Mutating a minibinder against a bacterial nucleotidyltransferase domain-containing protein

The target is a bacterial nucleotidyltransferase domain-containing protein.

Target sequence: MNIQEITDKLFPVLHGLKEMQIAYLFGSHATGEARKTSDIDIAIVAPELTLDGYMKLWAKVTKAVGTEKIDLVTMGDKPASFRYEVVKEGNVIYCKDDALLNDFEMKTWQEYMDFKHIRAIYRRNFYEGLRHGI

Starting binder sequence: SLLAEVSRAFIEAMRNDDPENQRRVRRALKKFFASDGSDDDYFLRIVGGLIDMYLEKVRERRQ

Every structure and every effect on binding described here comes from computation rather than experiment.

1. Problem: Tyr54, on the binder's helix 3, hydrogen-bonds to target Asn102 and rests against target Met106. What does Y54F do? Solution: The candidate is predicted to bind more weakly, so the starting design stays. No reliable pose emerges, but phenylalanine lacks only the hydroxyl, which suggests that the hydrogen bond matters.

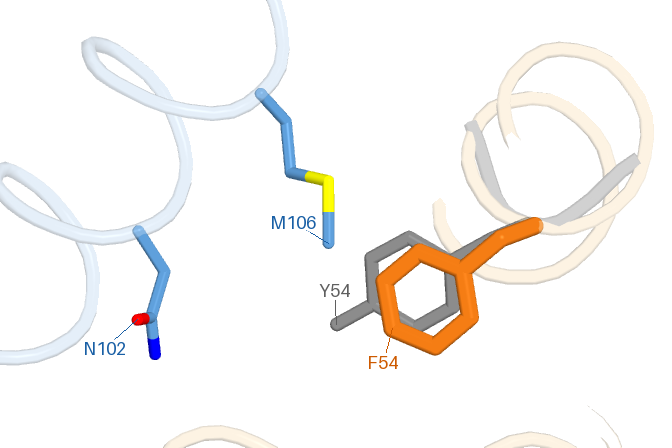
Y54F beside target Asn102 and Met106, with the old side chain gray, the new one orange and target residues blue. Throughout, dashed lines are the polar contacts of just the one model drawn; the description keeps to bonds found in a majority of the models.

2. Problem: Gln22, on binder helix 2, lies against target Asn102. How does Q22T fare? Solution: Weaker binding is predicted, and the mutation is dropped. The binder cannot be placed with confidence. Threonine branches close to the backbone, which may sit poorly in this helix.

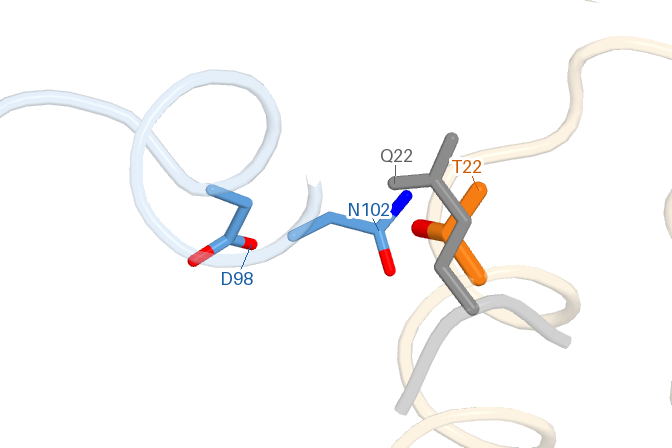
Q22T with target Asp98 and Asn102.

3. Problem: Ala34, on binder helix 2, just grazes target Lys88. What follows from A34L? Solution: This candidate is predicted to bind more tightly and becomes the best design so far. Leu34 settles against Lys88, probably because it is long enough to reach the hydrocarbon part of the lysine.

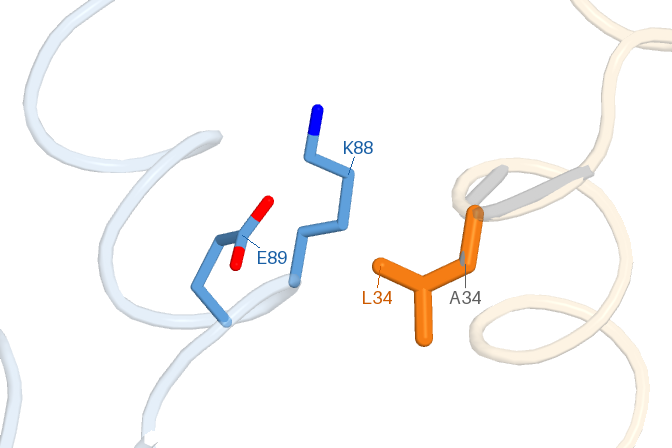
A34L with target Lys88 and Glu89.

4. Problem: The binder's terminal Ser1 has no lasting target contact, while Ile51 on helix 3 meets target Trp109 and Gln110. What happens with S1G and I51V together? Solution: The pair is predicted to bind more weakly than the best design so far and is set aside. Val51 keeps Gln110 but loses Trp109. That lost hydrophobic contact is a plausible cause, though neither mutation is tested alone.

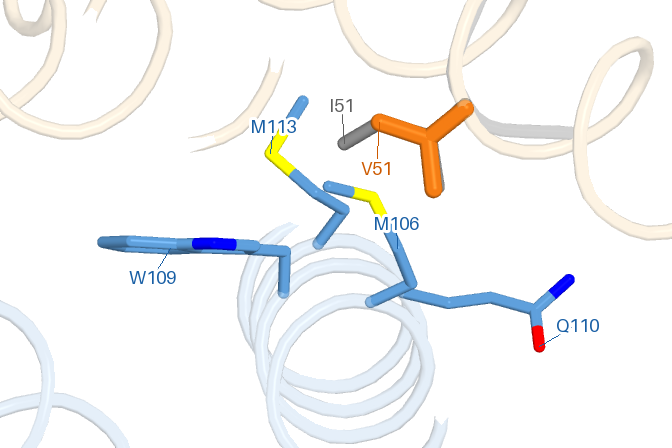
I51V with target Met106, Trp109, Gln110 and Met113.

5. Problem: Arg23, on binder helix 2, forms a salt bridge with target Asp98. What is the effect of R23N? Solution: The prediction is weaker binding, so Arg23 stays. The neutral Asn23 only brushes Asp98, and binder Arg26 loses its own salt bridge to Asp98, along with its hydrogen bond and packing with target Asn102. Arg23 may help hold this polar patch in register.

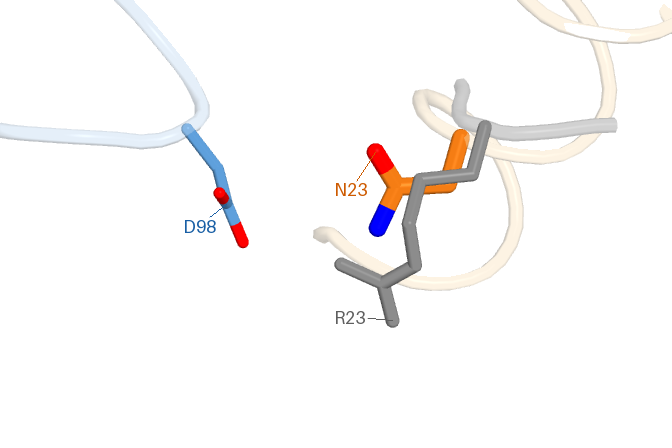
R23N with target Asp98.

6. Problem: Gly48, on binder helix 3, scarcely reaches target Met113. What does G48A change? Solution: Predicted binding is about the same, and the mutation is not kept. The new methyl group does lean on Met113, but the added contact apparently contributes little.

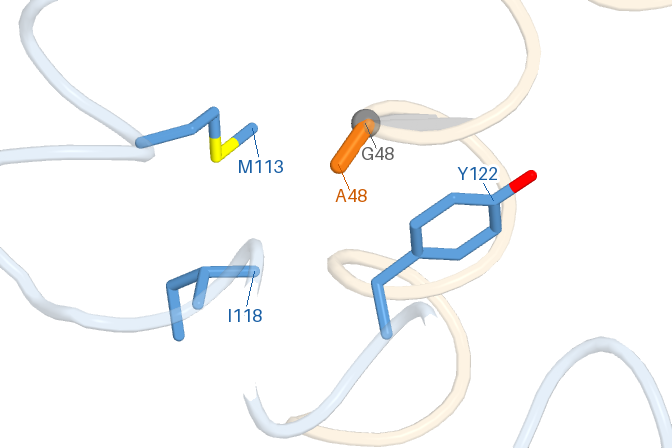
G48A with target Met113, Ile118 and Tyr122, the old binder superimposed on the new pose.

7. Problem: Arg45, on binder helix 3, sits near target Arg124, another positive charge. How does R45G turn out? Solution: Binding is predicted to be essentially unchanged, and Arg45 remains. Gly45 makes no persistent target contact, and binder Arg26 loses its salt bridge to target Asp98. Any relief from repulsion may be offset by that loss or by glycine's poor fit in a helix.

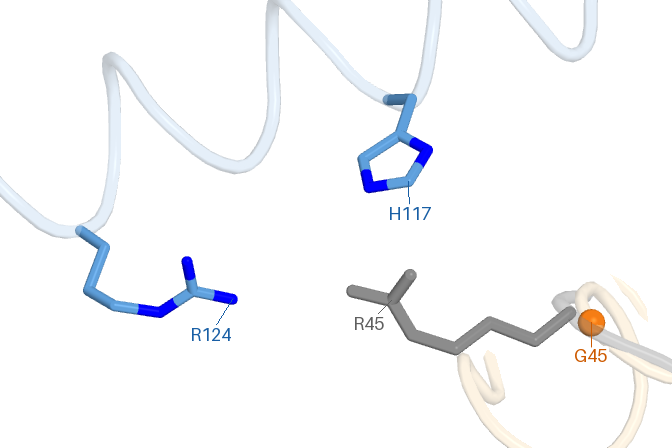
R45G with target His117 and Arg124.

8. Problem: On binder helix 2, Arg26 forms salt bridges with target Asp98 and Glu105, hydrogen-bonds to Asn102 and lies along Leu101, Asn102 and Glu105. Binder Lys30 touches target Lys88 and hydrogen-bonds to the backbone of Gly90. What do R26H and K30Q do? Solution: The candidate is predicted to bind far more weakly and is discarded. It has no dependable pose. Both mutations remove a long, positive side chain, probably undoing this polar network, but their shares cannot be separated.

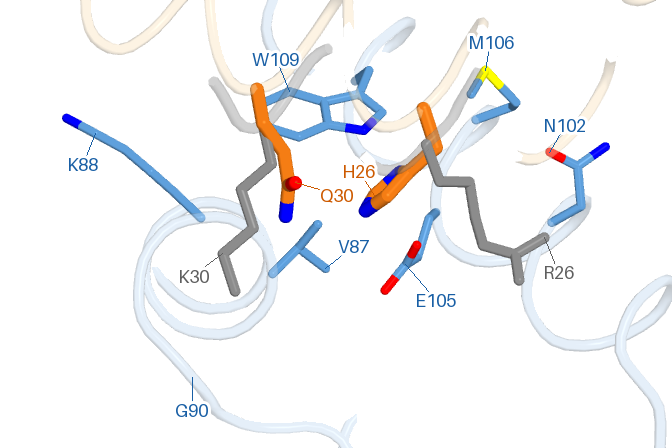
R26H and K30Q with target Val87, Lys88, Gly90, Asn102, Glu105, Met106 and Trp109.

9. Problem: Binder Tyr54 still engages target Asn102 and Met106. What about Y54P? Solution: Much weaker binding is predicted, and tyrosine is retained. No trustworthy pose is found. Like phenylalanine, proline lacks the hydroxyl, but it also removes the aromatic ring and probably distorts helix 3.

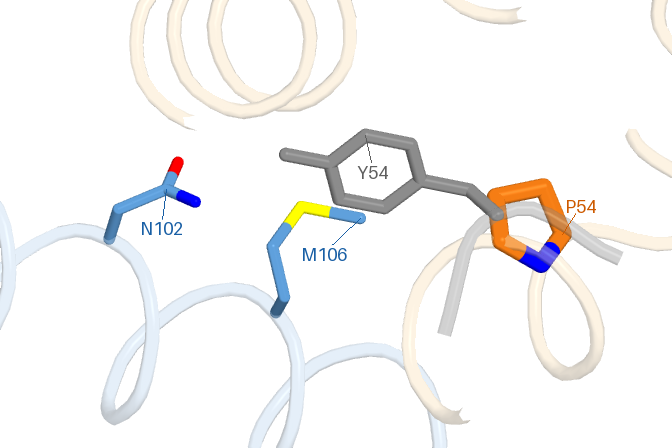
Y54P with target Asn102 and Met106, the candidate superimposed on the earlier design's pose.

10. Problem: On binder helix 3, Leu44 rests on target Met113 and Lys116, and Asp52 hydrogen-bonds to target Gln110. What comes of L44Y with D52Y? Solution: This candidate is predicted to bind far more weakly, so neither mutation goes forward. Tyr44 keeps both neighbours, Tyr52 gives up the hydrogen bond and only skims Gln110, and binder Arg26 loses its salt bridge to target Asp98. Either the lost polar bonds or the added bulk could be responsible.

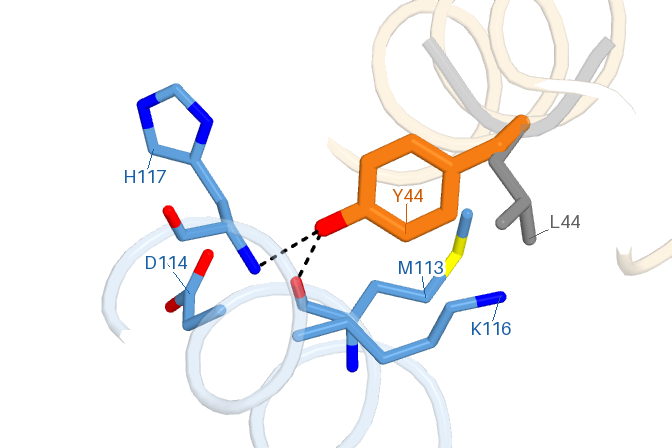
L44Y with target Met113, Asp114, Lys116 and His117.

11. Problem: Phe10, on binder helix 1, contacts target Met106, and binder Gln22 contacts target Asn102. Where do F10L and Q22S lead? Solution: Tighter binding is predicted, and both join A34L in the best design so far. Leu10 now only grazes Met106, as Ser22 does Asn102, so the contacts do not explain the gain. Unbranched serine may be tolerated where threonine is not, but neither mutation can take the credit alone.

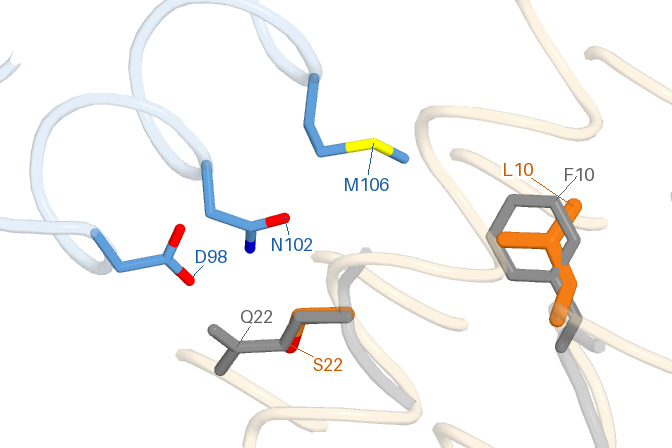
Q22S and F10L with target Asp98, Asn102 and Met106.

12. Problem: Arg15, on binder helix 1, has no stable contact with the target. What does R15K do? Solution: Predicted binding hardly moves, and Arg15 is kept. Lys15 makes no lasting contact either, and preserving the charge away from the interface presumably changes little.

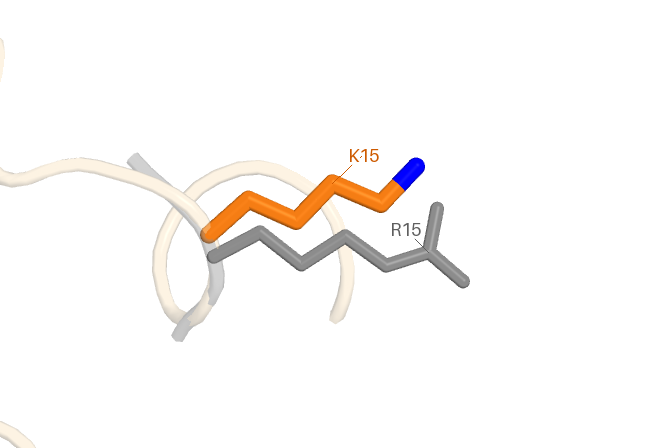
R15K, with no target residue near enough to draw.

13. Problem: In the best design so far, binder Arg23 only brushes target Asp98. How does R23M fare? Solution: The candidate is predicted to bind more weakly and is dropped. Met23 has no consistent target contact, and binder Arg26 again loses its links to target Asp98 and Asn102. Two neutral replacements now give the same pattern, suggesting that Arg23 matters through its influence on Arg26.

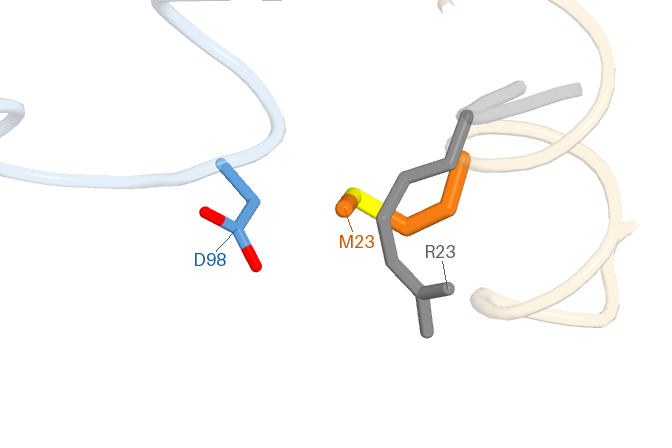
R23M with target Asp98.

14. Problem: Phe33, on binder helix 2, sits among target Tyr84, Lys88, Trp109, Tyr112 and Met113. What is the result of F33Y? Solution: The prediction is far weaker binding, so Phe33 stays. The candidate's placement is uncertain. This largely hydrophobic pocket probably offers neither room nor a partner for a hydroxyl.

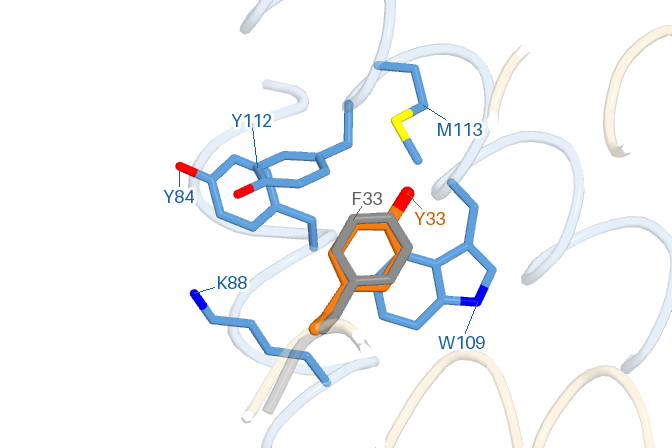
F33Y with target Tyr84, Lys88, Trp109, Tyr112 and Met113.

15. Problem: Binder Leu44 lies against target Met113 and Lys116. What happens with L44R? Solution: This candidate is predicted to bind much more weakly and is not adopted. No convincing pose results. Arginine would bring a positive charge beside Lys116 and the nonpolar Met113. A compact hydrophobic residue seems to suit this site, which also fits the candidate containing L44Y.

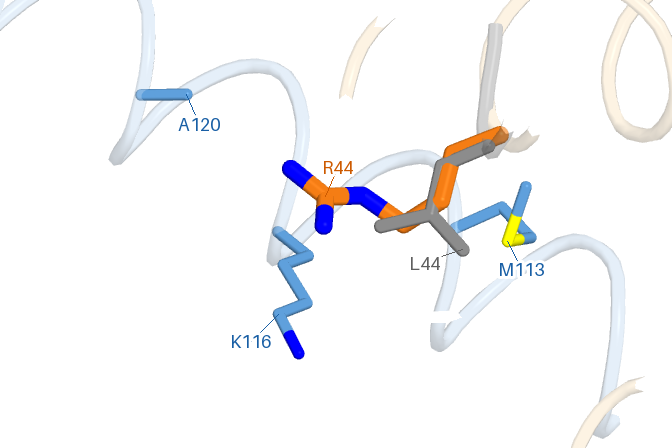
L44R with target Met113, Lys116 and Ala120.

16. Problem: Leu55, on binder helix 3, touches target Met106 and Gln110. What does L55V do? Solution: The candidate is predicted to bind far more tightly and becomes the best design so far. Val55 keeps only Met106. Binder Ser22 gains a hydrogen bond to target Asp98, binder Ile51 trades target Met106 for Trp109, and binder Arg26 stops packing against target Asn102 while keeping its hydrogen bond. The smaller side chain may let the helices settle more favorably on the target.

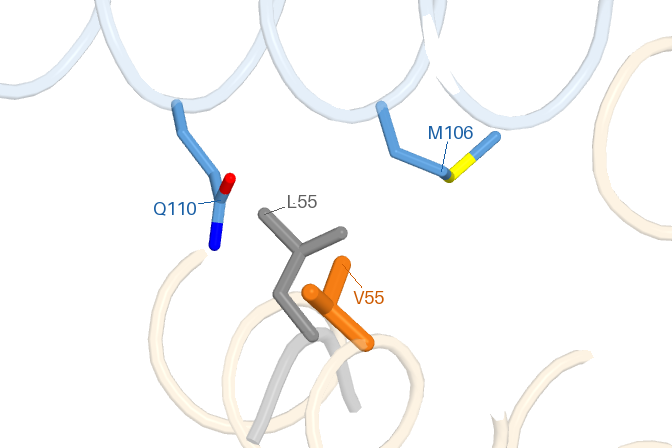
L55V with target Met106 and Gln110.

The best design overall carries F10L, Q22S, A34L and L55V. It is predicted to bind far more tightly than the starting design, with a confidently modelled interface.

Final binder sequence: SLLAEVSRALIEAMRNDDPENSRRVRRALKKFFLSDGSDDDYFLRIVGGLIDMYVEKVRERRQ

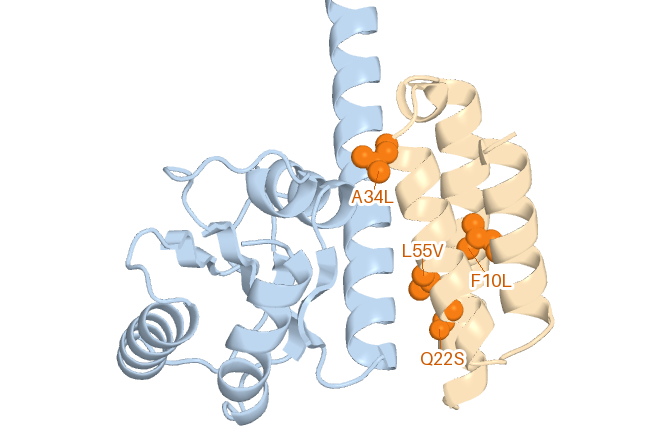
The final complex, with the target pale blue, the binder pale orange and the side chains that differ from the start as orange spheres.

What does this target want from a binder? The predictions favor a hydrophobic face on binder helices 2 and 3. Phe33 fills the pocket around target Tyr84, Trp109 and Tyr112. Binder Val25, Leu29, Ile51 and Val55 cover the stretch from target Met106 to Gln110, with valine preferred to leucine at 55. Leucine suits binder position 34, against target Lys88, and position 44, against target Met113 and Lys116.

Around that face, the predictions favor keeping the polar network: binder Arg26 bonded to target Asp98 and Asn102, Arg23 apparently supporting it, and the Tyr54 hydroxyl on Asn102. Binder Ser22, Lys30, Asp52 and Arg62 pair with target Asp98, Gly90, Gln110 and Asp103 respectively, though no candidate isolates those bonds. The predictions argue against threonine at binder position 22, neutral replacements at 23, a hydroxyl at 33, arginine at 44, phenylalanine or proline at 54, and removing the charges at 26 and 30 together.